The starting design was a 125-residue nanobody modelled against a mostly helical patch of 50S ribosomal protein L32 from Verrucomicrobiae.

Target sequence: MATTQERNQNRSRPTKSNSERRKRQAVHRKRLVALGMDEAVVALMSSKDVRDKLKRPAKVAKEFADKK

Starting nanobody: QVQLVESGGGSVQAGGSLRLSCAASGNTSILKLMGWFRQGPGKEREGVASIRVRSGRAYYTDSVKGRFTISQDNAKNTIYLQMNSLKPEDTAMYFCAGIKGLDEDSDVLDLLYYWGRGTQVTVSS

Predicted structure:
């Protein structure tokens, strides 16, 4: 059976920019968790929502400071 | 290594209810989170609900909050999605996901998702 991880690798083959965007998005999810967001919430977010949140990292950190 | 099998999809009238199940098997101890995602016709896959396997704490997107409930039965490695007050816009293929959490030590930069094959939910007006 094909796995999601194998399909993700296949989808990133066509260009380097797609691979770089996926790596940056994963680092961005790590950053949201480091700023205090729950990993379960971050897992549900679209790539666009992750990027939009990271436009205001100080706001994110303030919003989730007490939720750690 | 991890297999996920969804069940419980079908067709219902608007206002109706359905309960989805997702049974996990294989090396399930690696999963930190489980969740439900959906993809409507011509749309991107979107998150619906997630649950922390250890604590049972649940999270919901705004579009389903108050109508859908995610729950778990740890003895069966199974999660559920109770869907009430269904609307035509809830029509989608629903996918179960198992999620290995972020690893502080590793070069892995993404959440690792294991996907089921999906179960269709169709809500007619």
């Amino acid at each position: 059976m094909a796995t999601t991880q194998e399909r993700n690798q296949n989808r990133s083959r066509p260009t380097k920019s797609n691979s770089e965007r996926r790596k940056r998005q994963a680092v961005h999810r790590k950053r949201l968790v480091a700023l205090g967001m729950d990993e379960a919430v971050v897992a549900l977010m679209s790539s666009k929502d992750v990027r939009d949140k990271l436009k205001r990292p100080a706001k994110v950190a303030k919003e989730f400071a007490d939720k750690k | 290594q991890v297999q996920l099998v969804e069940s419980g999809g079908g067709s219902v009238q608007a206002g109706g209810s359905l309960r989805l199940s997702c049974a996990a098997s294989g090396n399930t101890s690696i999963l930190k989170l489980m969740g439900w995602f959906r993809q409507g016709p011509g749309k991107e896959r979107e998150g619906v609900a997630s649950i922390r396997v250890r604590s049972g704490r649940a999270y919901y997107t705004d579009s389903v909050k108050g109508r859908f409930t995610i729950s778990q039965d740890n003895a069966k490695n199974t999660i559920y999605l109770q869907m009430n007050s269904l609307k035509p816009e809830d029509t989608a293929m629903y996918f179960c996901a198992g999620i290995k959490g972020l690893d502080e030590d590793s070069d892995v930069l993404d959440l690792l998702y294991y996907w089921g094959r999906g179960t269709q939910v169709t809500v007619s007006s």

Residues are numbered sequentially along each chain, not by an antibody scheme. In the binder's CDR1, K32 formed a salt bridge with target E39, and L33 lay against E39 and A40. In CDR2, R52 and Y59 engaged target D38, while S50 hydrogen-bonded to the A40 backbone and joined framework F37 against target L44. CDR3 supplied three packing leucines, L102, L109 and L111, and a hydrogen bond from Y113 to the backbone of target A43.

All structures and binding outcomes here were computed, with nothing measured at the bench. Each step was made from and compared with the baseline, the best design so far.

## Step 1: CDR1 and CDR3

L33->Y, D103->Q and L109->S left predicted affinity about level. Y33 gained a hydrogen bond to target E39, and Q103 a backbone hydrogen bond with target K30. However, S109 gave up leucine's packing and R52 lost its salt bridge, so gains and losses may have cancelled. The starting design remained the baseline.

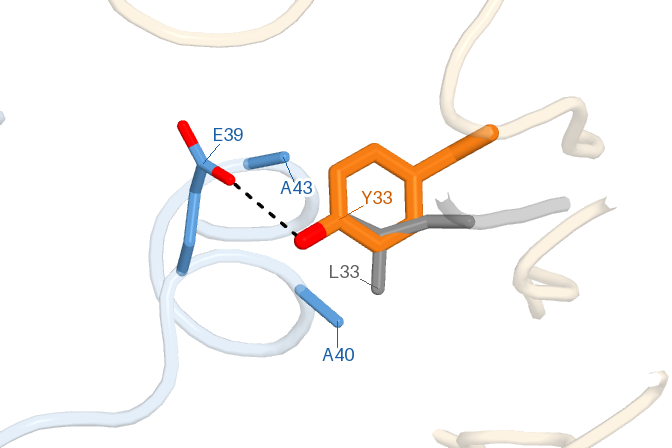
L33->Y, with the old side chain in gray, the new one in orange and target E39, A40 and A43 in blue. Each close-up shows one of several predicted models, with close polar atoms joined by dashes; the text counts only contacts that most of the models share.

## Step 2: Lysine and methionine

With L102->K and Y113->M, predicted affinity fell sharply. L102 had rested against target K30, V33 and E39, where lysine may clash with K30's charge, and methionine lacks Y113's hydroxyl. The variant could not be placed reliably, so both explanations are inferences.

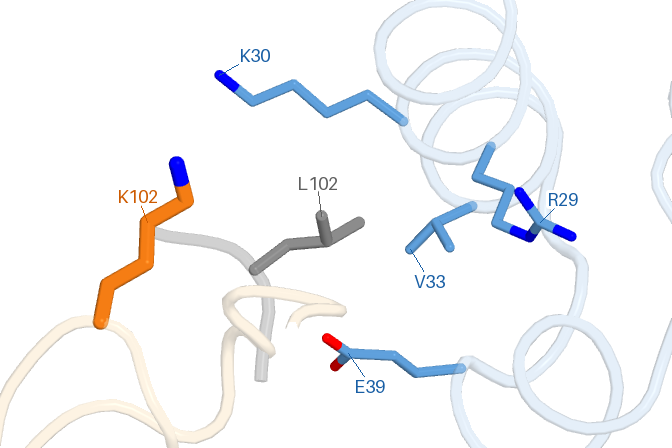
L102->K overlaid on the earlier pose, with target R29, K30, V33 and E39.

## Step 3: Three aromatics

L33->Y, S50->W and R52->Y brought a large decrease in predicted affinity. No dependable pose emerged, but S50 had sat close against target A40 and L44, probably leaving little room for tryptophan.

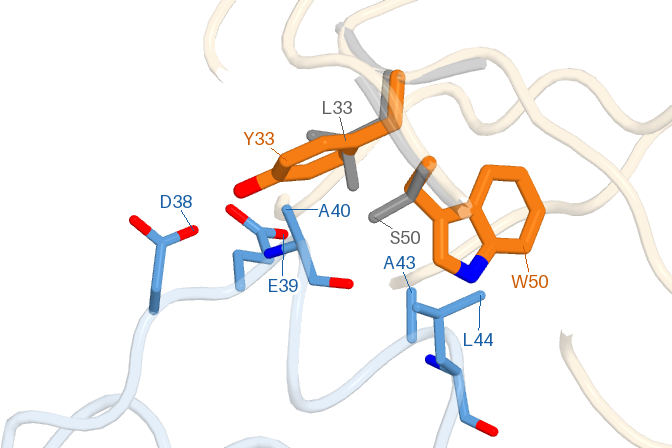
L33->Y and S50->W on the earlier pose, near target E39, A40 and L44.

## Step 4: Two amides

Predicted affinity decreased after L109->Q and Y113->N. The new contacts were uncertain. Glutamine may suit nonpolar target A26 and V27 less than leucine did, and asparagine may be too short to reach target A43.

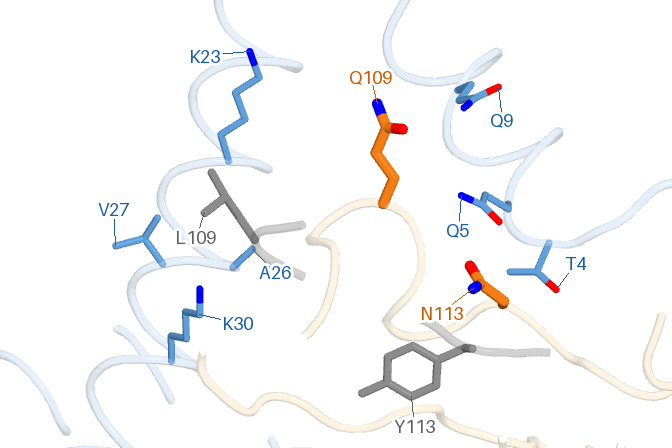
L109->Q and Y113->N on the earlier pose, with target K23, A26, V27 and K30.

## Step 5: Serine and histidine

L109->S with Y113->H made predicted affinity fall. S109 held no lasting contact, and H113 only grazed target A43, without tyrosine's hydrogen bond. Binder L102 also traded target K30 and V33 for R29, suggesting a looser CDR3 grip.

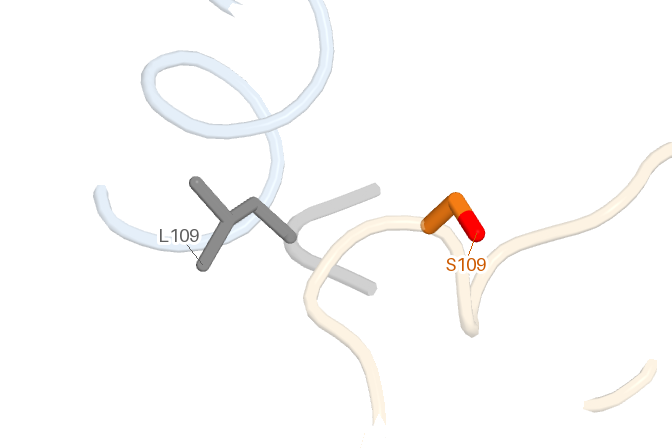
L109->S with the old binder overlaid on the new pose and no target residue near enough to draw.

## Step 6: CDR1 and CDR2

K32->R, L33->Y and S50->H produced a steep fall in predicted affinity. The binding geometry was unresolved. Arginine keeps the charge that paired with target E39, and Y33 had been tolerated in step 1, so suspicion falls on histidine crowding the serine's site.

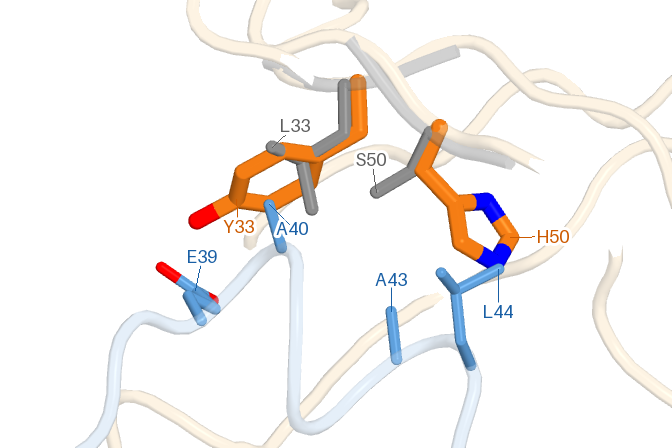
L33->Y and S50->H on the earlier pose, beside target E39, A40, A43 and L44.

## Step 7: All three loops

After L33->Q, Y59->E and Y114->T, predicted affinity decreased greatly. Y59 had hydrogen-bonded to target D38 and covered A40 and V41. Although the new pose was unreliable, glutamate would remove that ring and put like charges together. Glutamine may also have weakened L33's packing, while Y114 had no stable contact to lose.

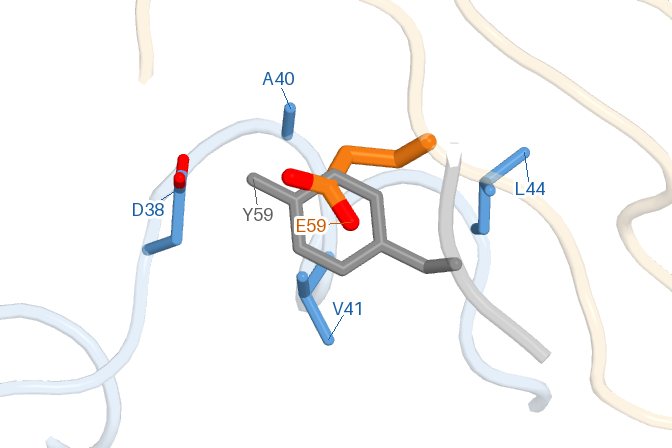
Y59->E with target D38, A40, V41 and L44.

## Step 8: Arginine and threonine

Predicted affinity fell with D103->R and Y113->T. The variant's placement was uncertain, but threonine probably cannot span the gap to target A43. D103 had only brushed target K30, which arginine might repel.

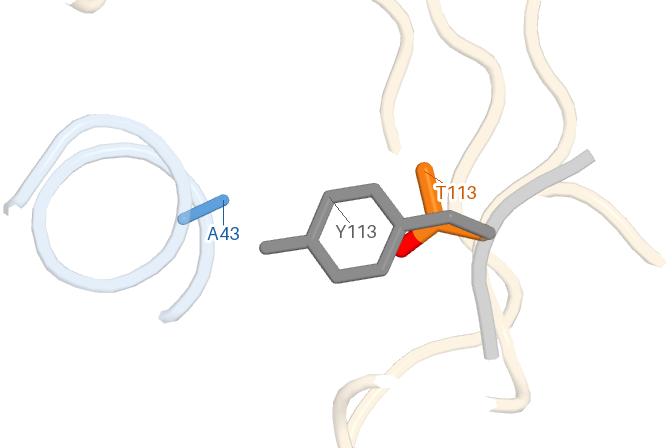
Y113->T with target A43.

## Step 9: Two serines and a tyrosine

R52->S, Y59->S and D103->Y decreased predicted affinity. S59 still touched target A40 and V41, but neither serine bonded to D38, and Y103 found no regular partner. The pose shifted, creating salt bridges from binder R57 to target D38 and binder D110 to target R22. These apparently did not offset the losses, which included L102's hold on target V33 and E39.

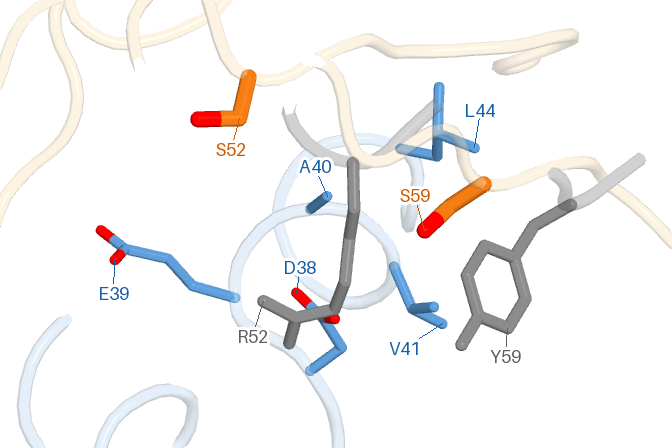
Y59->S and R52->S with target D38, A40 and V41.

## Step 10: Positions 33, 50 and 112

L33->N, S50->R and L112->W made predicted affinity fall a long way. With no trustworthy pose, plausible causes are arginine's bulk near target A40 and L44 and the loss of L33's nonpolar surface. L112 had made no consistent contact.

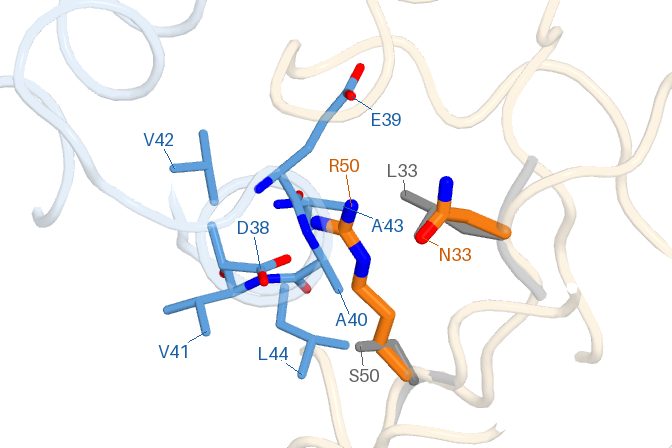
S50->R and L33->N on the earlier pose, along target D38 to L44.

## Step 11: Alanine and leucine

A decrease in predicted affinity followed D103->A and Y113->L. The new contacts could not be established, but a leucine side chain cannot donate tyrosine's hydrogen bond to target A43. That seems more consequential than D103's glancing contact.

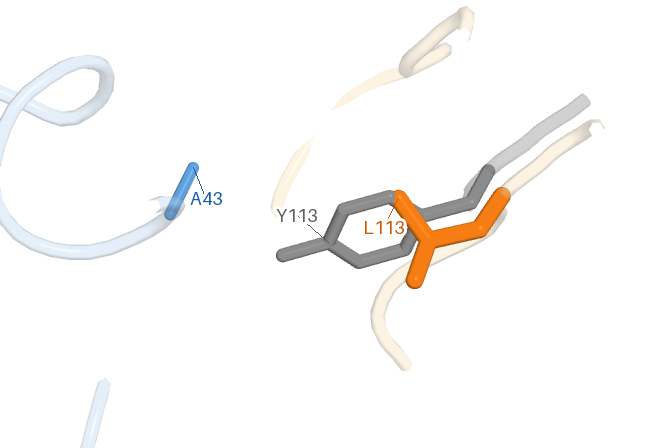
Y113->L with target A43.

## Step 12: Positions 50, 59 and 103

Predicted affinity fell heavily with S50->Y, Y59->L and D103->W. No pose was convincing. A ring at position 50 may have obstructed the target helix, and L59 lacked the hydroxyl that had bonded to target D38.

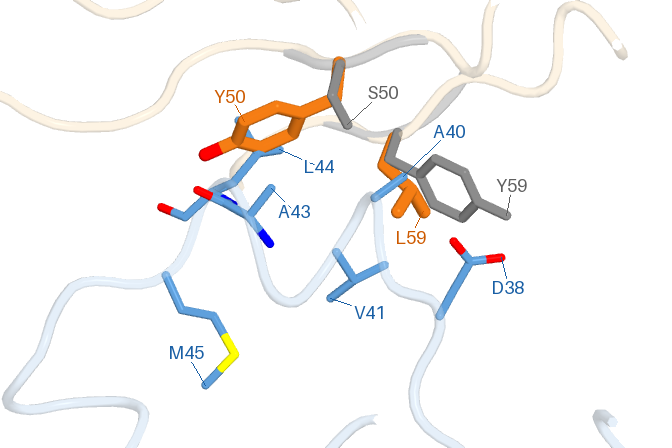
Y59->L and S50->Y on the earlier pose, with target D38, A40, V41 and L44.

## Step 13: Positions 32, 109 and 113

K32->N, L109->R and Y113->L sharply decreased predicted affinity. The changes removed the groups that had bonded to target E39 and A43. R109 may also have been repelled by target K23 and K30, though its position was uncertain.

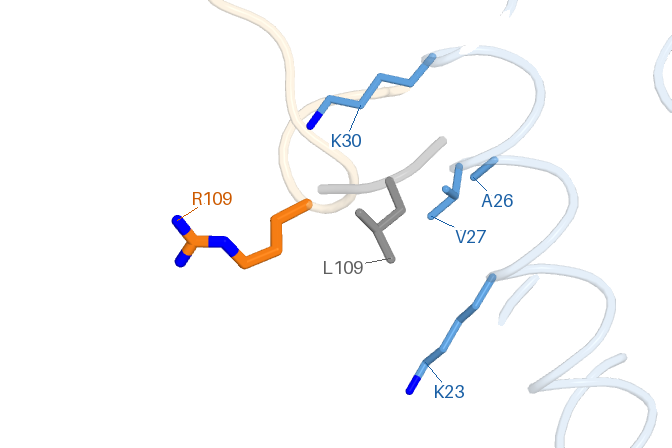
L109->R on the earlier pose, with target K23, A26, V27 and K30.

## Step 14: Positions 32, 113 and 114

With K32->Y, Y113->L and Y114->H, predicted affinity fell. The complex was poorly defined, but neutral tyrosine cannot replace lysine's salt bridge to target E39, and Y113's hydroxyl was again missing. The baseline was still the starting design.

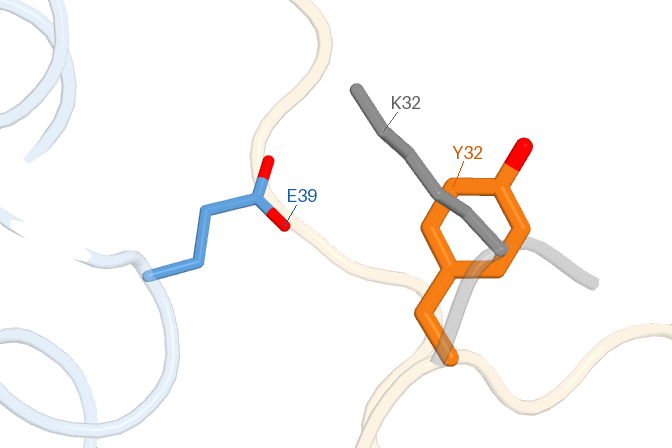
K32->Y with target E39.

## Step 15: Two aromatics

With R52->Y and L109->F, predicted affinity rose. Y52 replaced the salt bridge to target D38 with a hydrogen bond, lay against D38 and A40, and bonded to the A40 backbone. F109 made no lasting contact. Binder L102 exchanged target V33 for R29, and L111 lost target A43.

Tyrosine's mix of packing and hydrogen bonding is the likelier source of the gain, although it was never tested alone and had not rescued the combination in step 3. Both changes entered the baseline.

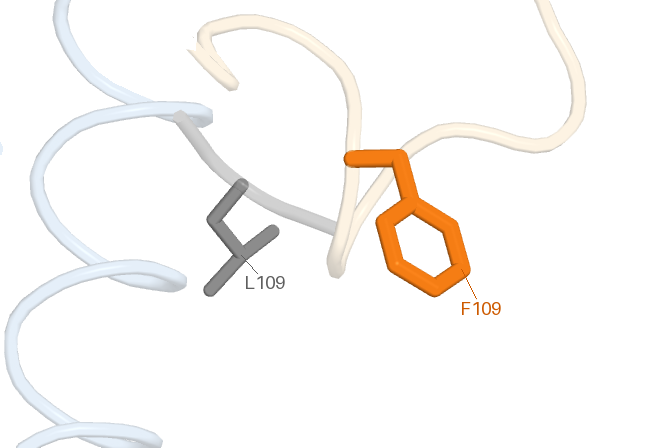
L109->F with the old binder overlaid on the new pose and no target residue within drawing range.

## Step 16: Conservative swaps

S55->T and K100->R left predicted affinity essentially unchanged. Neither position engaged the target consistently before or after, and neither change was kept.

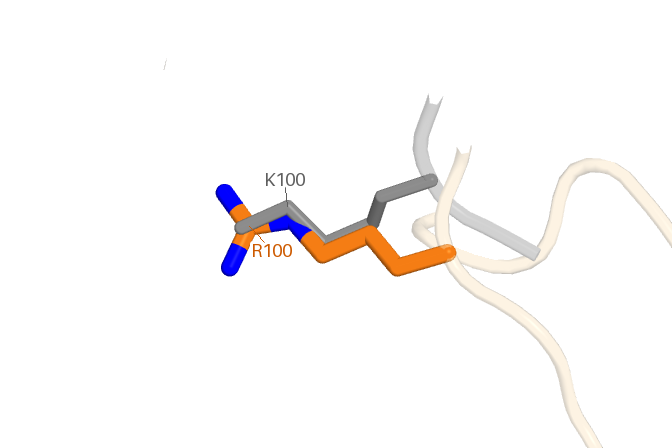
K100->R, with no target residue close enough to show.

## Step 17: Nonpolar changes in CDR3

G101->I, V108->A and F109->L increased predicted affinity. The pose shifted, and A108 settled against target A26 and V27, whereas valine had only skimmed K23. The restored L109 nestled among target R29, K30, E39 and V42, its backbone hydrogen-bonding to that of A26. I101, like glycine before it, hardly reached target E39, so contacts do not explain its role.

Binder S50, D110 and L111 gained packing, while K32, L33 and L102 lost some. The changes may have reseated the loop together, and all three were kept.

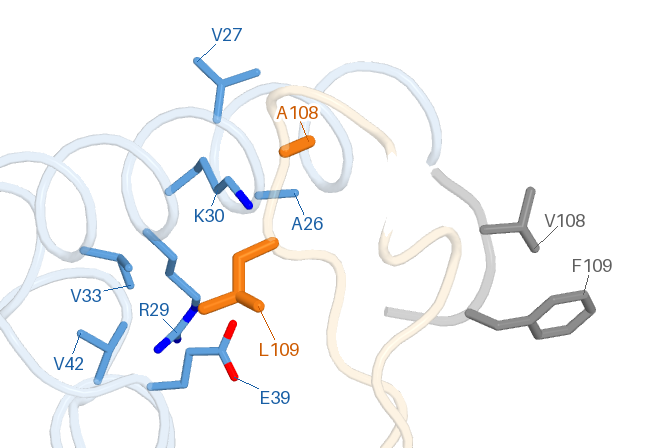
F109->L and V108->A, with the old binder overlaid on the new pose, near target A26, V27, R29, K30, E39 and V42.

## The resulting design

Step 17 gave the best design, which differed from the start by R52->Y, G101->I and V108->A. Its predicted affinity was far higher than the starting design's, with moderate confidence in the modelled interface.

Final nanobody: QVQLVESGGGSVQAGGSLRLSCAASGNTSILKLMGWFRQGPGKEREGVASIYVRSGRAYYTDSVKGRFTISQDNAKNTIYLQMNSLKPEDTAMYFCAGIKILDEDSDALDLLYYWGRGTQVTVSS

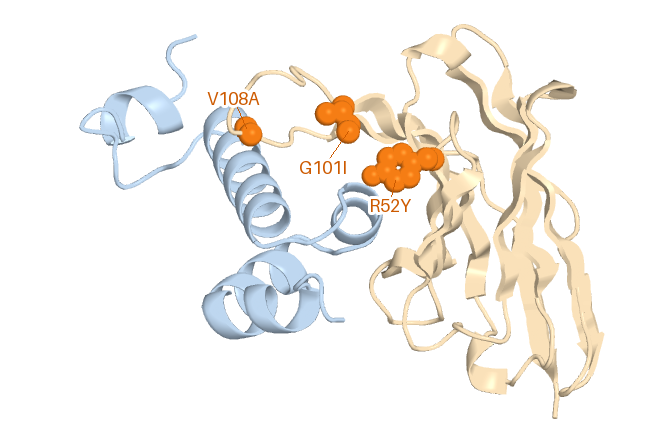
The final complex, with the target in pale blue, the binder in pale orange and side chains that differ from the start as orange spheres.

Against this target, the predictions favored tyrosines at binder positions 52 and 59, each bonding to target D38 while covering A40. They also favored a positive charge at 32 for target E39, a small serine at 50 for the A40 backbone, and tyrosine at 113 for the A43 backbone. Nonpolar L33, F37, A108, L109 and L111 supplied packing, and acidic D110 paired with target R22.

The predictions argued against bulk at binder position 50, which always accompanied a large fall, and against replacing K32, Y59 or Y113, which always accompanied a decrease. Because every step combined changes, these preferences are inferred from recurring patterns.